# Fitting a minibinder to a bacterial antitoxin

The target was a protein from Hyphomicrobiales bacteria, annotated as the antitoxin of a toxin-antitoxin stability system. The sequence used here may represent just one domain of it.

Target sequence: MPQIIEKTVYAFNELSDRAKERARDWWRGCEASDFDPDCVLEDAQRVADLLGITLAQKPVKLMGGGTRYEPTIYYSGFSSQGDGACYEGSYRYQKGATKAIRGYAPEDKELHRIADELQRIQKGYFYGLTARMKHDGHYDHAYSMSVDVDHDRNPYCVDANLERELAEPLRDFANWIYRQLEREYEYRMSAENVDESIEINGYQFDENGQIH

The site was mostly helical and rich in acidic residues. One stretch of the target ran from Trp27 and Cys30 past Glu31, Asp34, Asp36, Asp38, Cys39, Glu42 and Asp43 to Arg46. Tyr104 and Asp108 lay at one end of the site, Ile200, Asn201 and Tyr203 at the other, and Glu184, Tyr187 and Arg188 along one side.

The starting design was a helical minibinder of 69 residues that faced the site mainly with its first two helices.

Starting sequence: MDEERRLRYFYFRRFSSAFKRVLRRVRNREILRALSRARRIMNAASRRGGNPAVMERALALLRAIRAEV

In silico complex, binder last:
Amino acid sequence: MPQIIEKTVYAFNELSDRAKERARDWWRGCEASDFDPDCVLEDAQRVADLLGITLAQKPVKLMGGGTRYEPTIYYSGFSSQGDGACYEGSYRYQKGATKAIRGYAPEDKELHRIADELQRIQKGYFYGLTARMKHDGHYDHAYSMSVDVDHDRNPYCVDANLERELAEPLRDFANWIYRQLEREYEYRMSAENVDESIEINGYQFDENGQIH
Amino acid sequence: MDEERRLRYFYFRRFSSAFKRVLRRVRNREILRALSRARRIMNAASRRGGNPAVMERALALLRAIRAEV
């Protein structure tokens, strides 16, 4: 014979403080497991275009059998010393980059600094410096990224010091990408996002804060 | 309950089929942040026990963004 069993369910704001923390832990686990970088990586692509960085593309198969290309950006995060980001592609002088970056990201002072530094270095070499960036290491990190520098009209002007100098802002861009991913993750884990997300979606819990 | 689950699936599928195409067209950083918020709302609302009205709102946000790009 079928039986009816009654269970008391609670909204988030009806939970004890201890039960609320159980509900928050559940939500943070969900955020960690389904972290989505797509919008951050698209932002990075727009910035790369403005800086004169052409990101290498990698093929990704679609469920329908077609192929789409995604930028070659690698990352790992967001807790360990080896965490970071890197990318593959090429760099060449982009006229107007300093103005374009300020128009796109008026409040991002680190991007302004990167664009200005690229401009400063290029000015000293008739704007002919180019670079290739490759992932070359075990970790997804700016220091696992090799940077090979050349000049489009005078390759003999490139020495180890110049290569190191130009590589720095190109590695800083990888570090900037990592910080954007980290900021998104930190937002998703933030108390205001967690509580608001649980409340607005109307999730229900048992008295111990376990999802119903 | 079955109807609520069907609504959640319907809104999720509609959002998912359009999202990448809209993302590729965004050129303004503030609009990109709005798109990111819409994606967060949709993904969060699609979890067990989620609210289909919240999913509908996320889809409406995506459509509003599409109209601006």
């Amino acid at each position: 014979m079928p039986q009816i069993i009654e269970k008391t369910v609670y909204a988030f704001n009806e939970l004890s403080d201890r039960a609320k923390e159980r509900a928050r832990d559940w939500w943070r686990g969900c955020e960690a497991s389904d972290f989505d970088p797509d919008c951050v990586l698209e932002d990075a692509q727009r910035v790369a275009d403005l800086l004169g960085i052409t990101l290498a593309q990698k093929p990704v198969k679609l469920m329908g059998g077609g192929t789409r290309y995604e930028p070659t950006i690698y990352y790992s995060g967001f807790s360990s010393q080896g965490d970071g980001a890197c990318y593959e592609g090429s760099y060449r002088y982009q006229k107007g980059a300093t103005k374009a970056i300020r128009g796109y990201a008026p409040e991002d002072k680190e991007l302004h600094r990167i664009a200005d530094e690229l401009q400063r270095i290029q000015k000293g070499y008739f704007y002919g410096l180019t670079a290739r960036m490759k992932h070359d290491g075990h970790y997804d990190h700016a220091y696992s990224m090799s940077v090979d520098v050349d000049h489009d009209r005078n390759p003999y002007c490139v020495d180890a010091n110049l290569e190191r100098e130009l590589a720095e802002p190109l590695r800083d861009f990888a570090n900037w990408i990592y910080r954007q991913l980290e900021r998104e993750y930190e937002y998703r884990m933030s108390a205001e996002n967690v509580d608001e997300s649980i409340e607005i979606n109307g999730y229900q819990f048992d008295e111990n804060g376990q999802i119903h | 309950m079955d109807e609520e689950r069907r609504l959640r699936y319907f809104y999720f599928r509609r959002f998912s089929s359009a999202f990448k195409r809209v993302l590729r067209r965004v050129r303004n950083r503030e609009i990109l942040r709005a798109l990111s918020r819409a994606r967060r709302i949709m993904n969060a609302a699609s979890r067990r026990g989620g609210n289909p009205a919240v999913m509908e709102r996320a889809l409406a946000l995506l459509r509003a963004i599409r109209a601006e790009v």

All structures and outcomes below came from a prediction model rather than from experiments, so real binding may differ. Each candidate was made from the best design up to that point, called the parent, and compared with it. Edits always refer to binder residues.

## The first helix and the target's Trp27 patch

Leu23Asn, near the end of the binder's first helix, improved predicted binding. The leucine had rested against the target's Asp38, Cys39 and Glu42. Asparagine instead formed a hydrogen bond to Glu42, along with a backbone hydrogen bond to the target's Arg46. A small amide can plausibly suit such a polar surface, but the neighbors adjusted too: the binder's Leu32 reached Arg46 and Tyr104, while its Lys20 lost a salt bridge to Asp38. The gain may have reflected this wider resettling. Asn23 was carried forward.

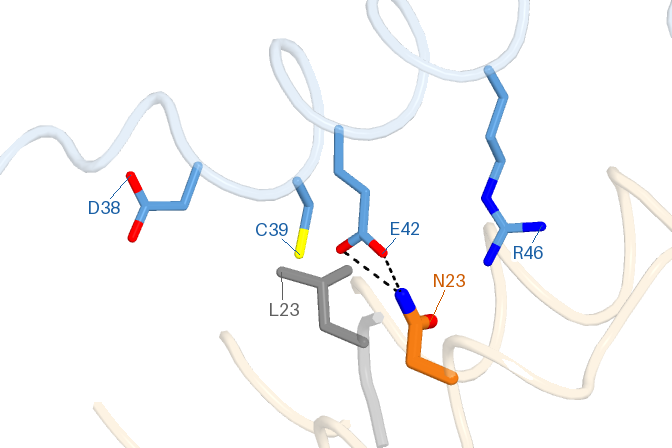
Leu23Asn beside Asp38, Cys39, Glu42 and Arg46, with the old side chain in gray, the new one in orange and the target's residues in blue. In every panel, a dashed line is a polar contact in that particular model; the text goes by what most predictions agree on, which may be fewer bonds.

With Ala44His, in the second helix, the candidate ranked far lower. Alanine had sat against the target's Trp27. Histidine kept that contact and added packing and a hydrogen bond with Tyr203, but the binder moved on the target, and its Arg39 lost a salt bridge to Asp36. The likely reading was that a ring needed more room than this spot offered, and the new contacts did not repay the displacement. Ala44 stayed.

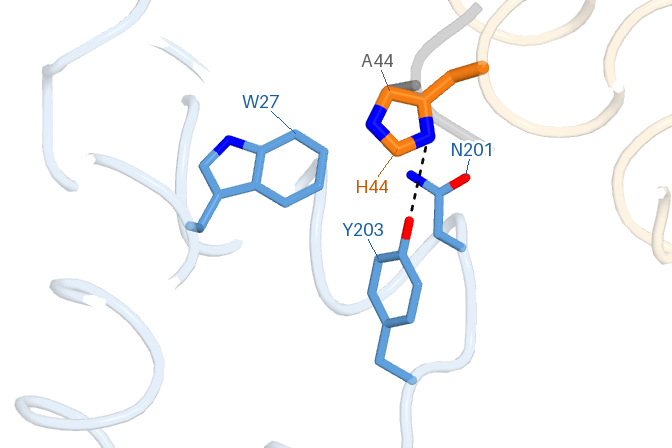
Ala44His with the target's Trp27, Asn201 and Tyr203.

The next candidate combined Asn23Leu with Arg48His and underperformed in silico. Leucine returned to its old place against Asp38, Cys39 and Glu42. Arg48, at the far end of the second helix, had lain along the target's Trp27, Cys30 and Glu31 and formed salt bridges with Glu31 and Asp34. The shorter, mostly neutral histidine managed only to touch Cys30 and hydrogen bond to Asp34. Losing those salt bridges could have hurt, but so could undoing the earlier edit, and the two effects could not be separated. Neither edit was kept.

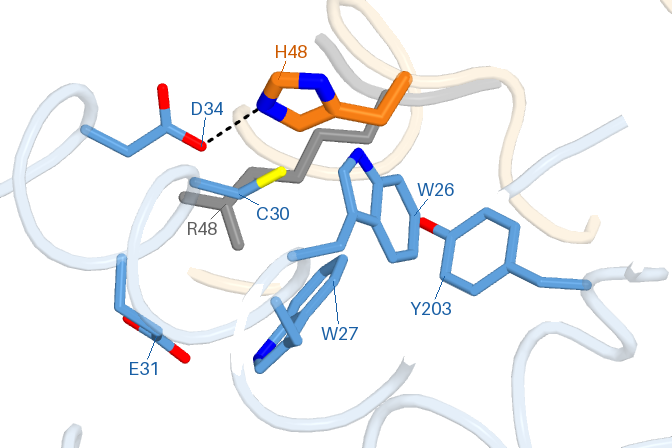
Arg48His among the target's Trp27, Cys30, Glu31, Asp34 and Tyr203.

## The first loop and the second helix

Arg27Met, in the loop between the binder's first two helices, was expected to give a much weaker binder. Both side chains only grazed the target's Tyr104, so direct contacts did not explain the drop. One possibility was that a positive charge here helped at a distance, given how acidic the site was. The parent was retained.

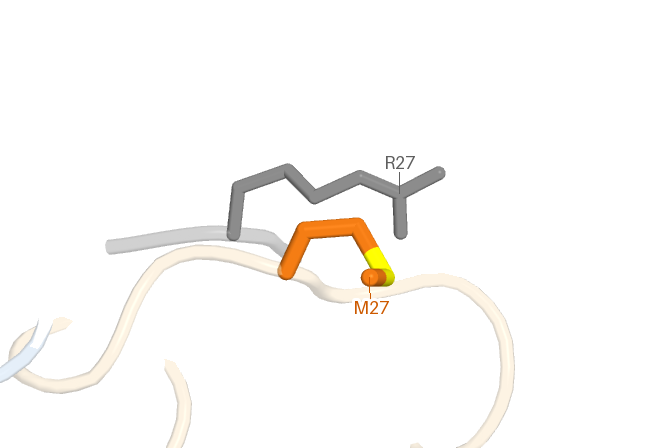
Arg27Met, with no target residue near enough to be drawn.

Arg48Glu made the candidate far less likely to bind, by the model, which could no longer place the binder on the target with confidence. The edit put a negative charge where arginine had paired with the target's Glu31 and Asp34. Attraction had presumably turned into repulsion, and the shorter side chain also offered less surface to Trp27 and Cys30. The edit was discarded.

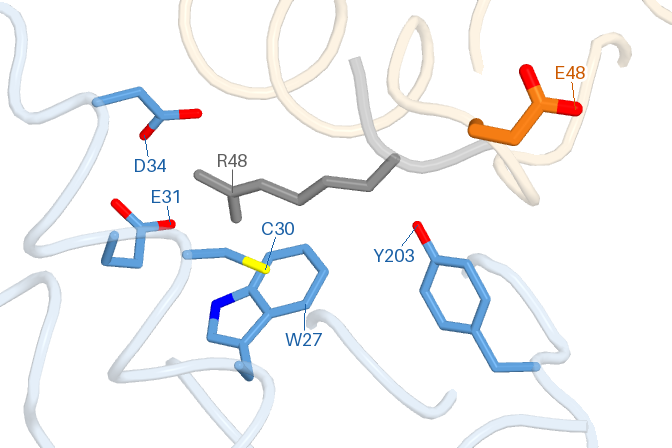
Arg48Glu laid onto the parent's pose, near the target's Trp27, Cys30, Glu31, Asp34 and Tyr203.

Predicted binding was sharply reduced by Arg40Ser, in the middle of the second helix. Arg40 had leaned against the target's Arg188, a seemingly awkward meeting of positive charges. Serine removed it and formed a hydrogen bond to Glu31, but the binder's Asn23 and Val26 lost their hold on Arg46, and Asn23 also let go of Glu42. Arginines can stack despite their charge, and in the starting design Arg40 had also formed a salt bridge with the target's Glu184. Its reach and charge may therefore have helped seat the helix, and it remained in place.

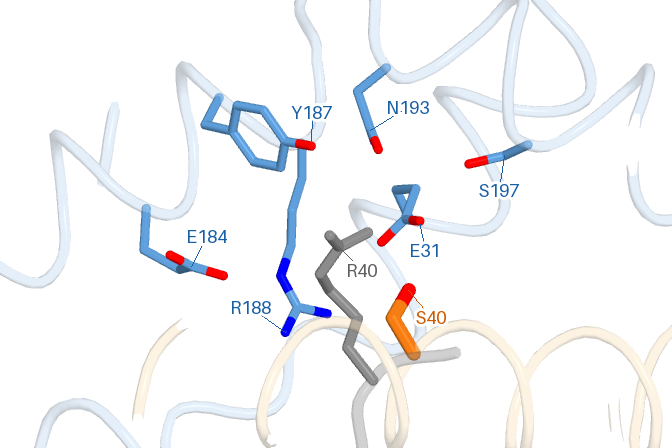
Arg40Ser with the target's Glu31, Glu184, Tyr187 and Arg188.

Arg29Lys, at the start of the second helix, ranked far below the parent. Arginine had formed salt bridges with the target's Asp43 and Glu107 while resting against Tyr104 and Ala105. Lysine still touched Tyr104, but took Asp108 and Gln180 as its polar partners. Since the charge was unchanged, shape probably mattered: arginine's flat guanidinium group can lie against a ring and offer hydrogen bonds in several directions, which lysine's compact tip does less well. Arg29 was kept.

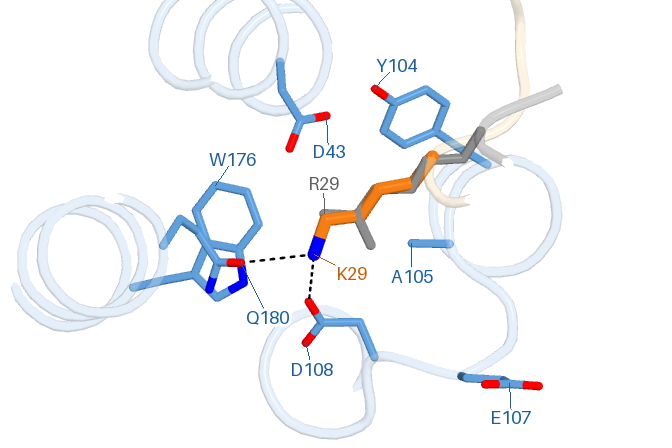
Arg29Lys near the target's Asp43, Tyr104, Ala105, Glu107, Asp108 and Gln180.

Arg27Lys and Ser36Tyr were tried together, and the pair outperformed the parent in silico. Lys27 stayed at the fringe, brushing the target's Arg46 and Tyr104, and preserved the loop's positive charge. In the second helix, Ser36 had reached only the target's Cys39, whereas tyrosine spread across Asp38, Cys39 and Glu42. A broad ring with a polar tip seemed well suited to a cysteine flanked by acids. Elsewhere, the binder's Arg29 gained a salt bridge to Asp108, and Asn23 lost its hydrogen bond to Glu42. Tyrosine made the more visible difference, but neither edit was tested alone. Both entered the new parent.

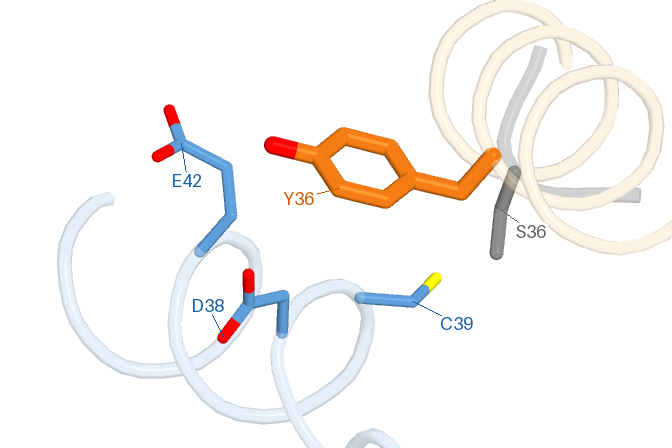
Ser36Tyr against the target's Asp38, Cys39 and Glu42.

## The second loop and its flanking helices

Gly50Gln, in the loop after the second helix, greatly reduced predicted binding. Glycine had only skimmed the target's Asn201 and Tyr203, and glutamine found no lasting partner. Meanwhile, the binder's Ala44 and Arg48 both came away from Trp27. Glycine permits backbone angles that other residues find costly, so the loop may have needed it to hold the end of the helix against the target. The parent kept its glycine.

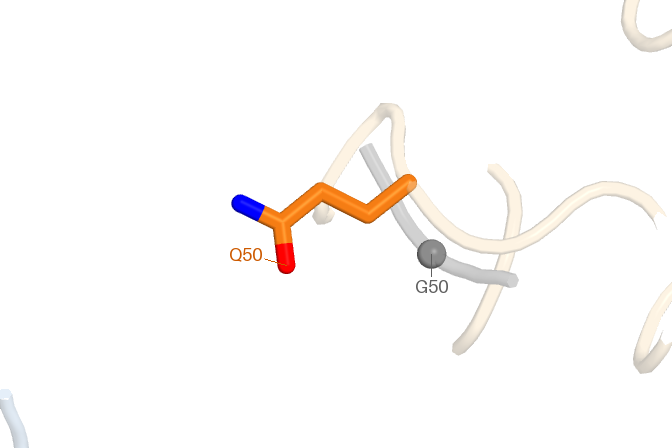
Gly50Gln, with the old binder laid onto the new pose and no target residue close enough to show.

The Arg48Ser candidate was much less likely to bind, according to the model. In this parent, arginine lay against the target's Trp27, Cys30 and Tyr203, hydrogen bonded to the Cys30 backbone, and paired with Glu31 and Asp34. Serine maintained none of this. The binder's Ala44 also left Trp27, and its Asn51 lost a backbone hydrogen bond to Asn201. Even without an opposing charge, removing arginine appeared to loosen this whole end of the interface. The edit was dropped.

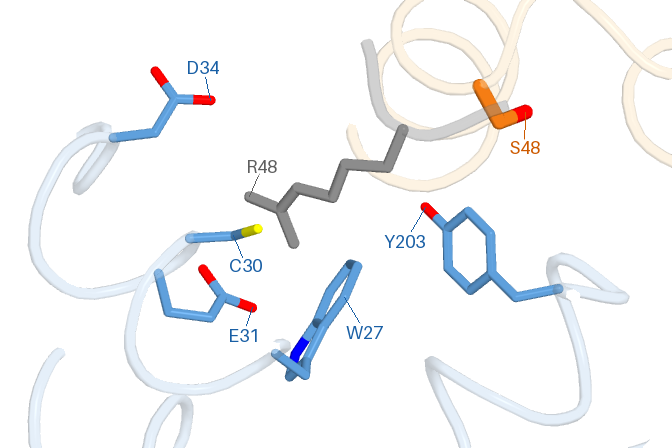
Arg48Ser with the target's Trp27, Cys30, Glu31, Asp34 and Tyr203.

Ala60Glu, in the third helix, left predicted binding essentially unchanged. Neither residue engaged the target, which suggested that an extra negative charge was tolerable away from the interface. It was not adopted.

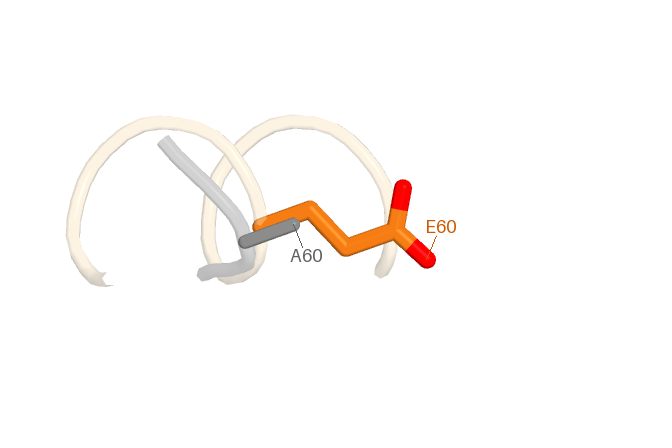
Ala60Glu, with no target residue within drawing distance.

Arg47Pro, late in the second helix, underperformed by a wide margin in silico. Arginine's salt bridge to the target's Asp34 disappeared, and proline supplied no replacement. The binder also lost the salt bridges from Arg40 to Glu184 and from Arg48 to Glu31. Proline lacks the backbone hydrogen that a helix uses for bonding, so local distortion may have compounded the loss of charge. The parent stood.

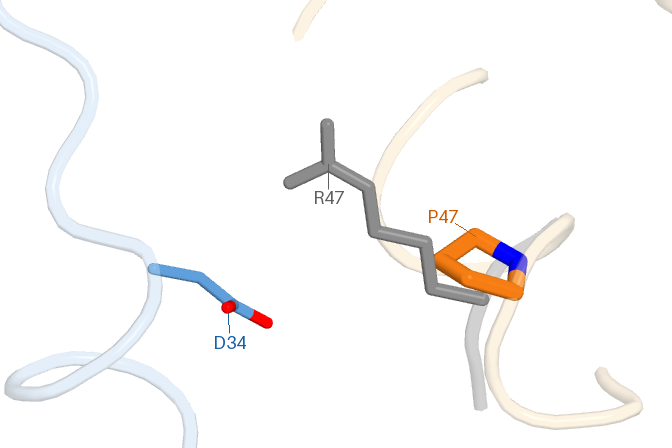
Arg47Pro beside the target's Asp34.

A candidate carrying both Asn43Tyr and Arg48Ala in the second helix was expected to be a far weaker binder. Asn43 had made glancing contact with the target's Asp36, and tyrosine settled on nothing. Alanine at position 48 retained only the contact with Tyr203, while the binder's Ala44 and Asn51 parted from Trp27 and Asn201, respectively. This resembled the serine result and pointed toward the missing arginine, although Tyr43 could have contributed. Both edits were set aside.

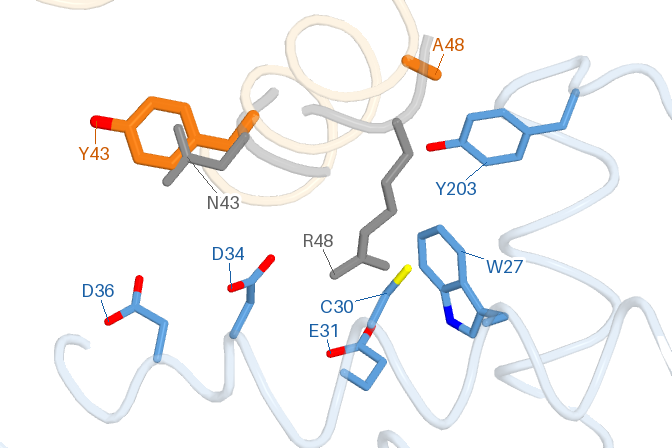
Arg48Ala and Asn43Tyr with the target's Trp27, Cys30, Glu31, Asp34, Asp36 and Tyr203.

## The surface from Asp38 to Arg46

Tyr36Leu, paired with Val54Ile in the third helix, ranked much lower. Leucine touched only the target's Cys39, giving up tyrosine's contacts with Asp38 and Glu42. Isoleucine met the target's Ile200 just as valine had. The smaller footprint at position 36 was the more obvious explanation, though a cost from the bulkier Ile54 could not be excluded. Tyr36 and Val54 remained.

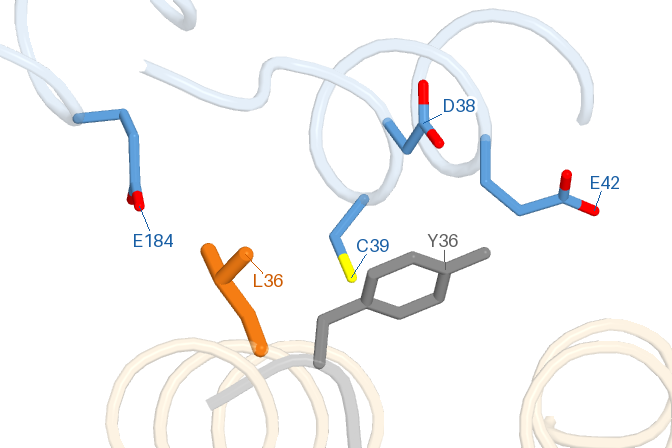
Tyr36Leu near the target's Asp38, Cys39, Glu42 and Glu184.

Asn28Asp, in the first loop, ranked about level with the parent. Neither side chain held a contact with the target. The binder's neighboring Arg29 lost its packing against Asp43 and its salt bridge to Asp108, yet with little apparent cost, a reminder that not every modelled contact decides the outcome. The edit was not carried forward.

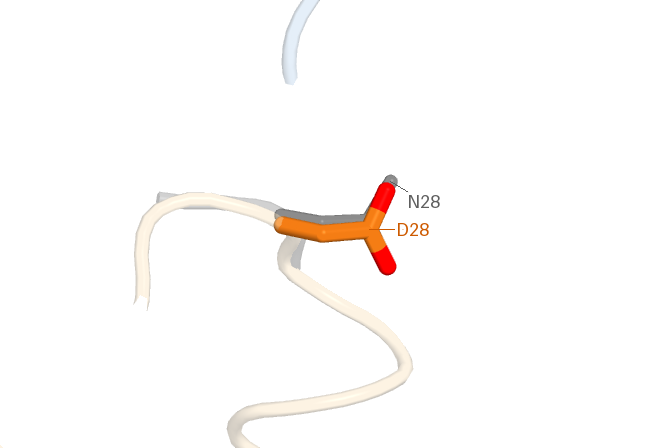
Asn28Asp, with no target residue close enough to appear.

Asn23Leu, this time on its own, made the design more likely to bind, by the model. Since the Lys27 and Tyr36 edits, asparagine had lacked its hydrogen bond to the target's Glu42, keeping only the backbone bond to Arg46. Leucine preserved that bond and added packing against Glu42, while the binder's Leu32 gained contact with Asp43. With Tyr36 now covering the same surface, a nonpolar neighbor may have fitted better than an amide without a partner. The edit was kept, reversing the very first change.

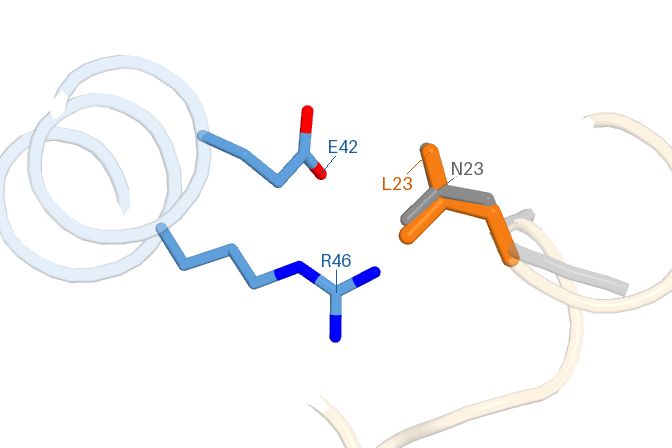
Asn23Leu with the target's Glu42 and Arg46.

## What the target wants from a binder

That candidate was the best overall. It ranked far above the starting design and had a confidently predicted interface, although it differed only by Arg27Lys and Ser36Tyr.

Final sequence: MDEERRLRYFYFRRFSSAFKRVLRRVKNREILRALYRARRIMNAASRRGGNPAVMERALALLRAIRAEV

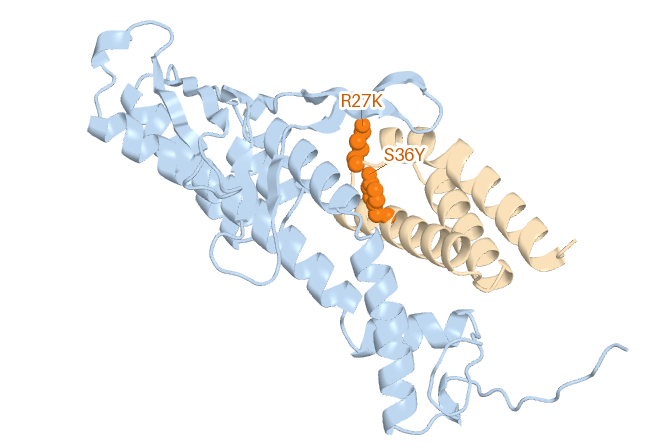
The final complex, with the target in pale blue, the binder in pale orange and the side chains that differ from the start as orange spheres.

The predictions favored a second helix that offered arginines to the target's acids: Arg29 toward Asp43 and Asp108, Arg40 toward Glu184, Arg47 toward Asp34, and Arg48 toward Glu31 and Asp34. Arg48 had the most support, since every candidate that replaced it ranked lower, and its long side chain also lay against Trp27, Cys30 and Tyr203. The binder's Arg39 paired with Asp36 and Asp38 but was never edited.

Around those charges, the model preferred tyrosine at binder position 36, over the target's Asp38, Cys39 and Glu42, together with a positive residue at 27. Leucine was favored at 23 in that setting, though asparagine had been favored before those edits. Small residues suited the other end, with alanine at 44 against Trp27 and glycine at 50 in the loop.

The changes to avoid, by these predictions, were an acidic or short side chain at 48, lysine at 29, methionine at 27, serine at 40, proline at 47, and added bulk at 44 or 50. Acidic residues at 28 and 60, which did not contact the target, made little predicted difference.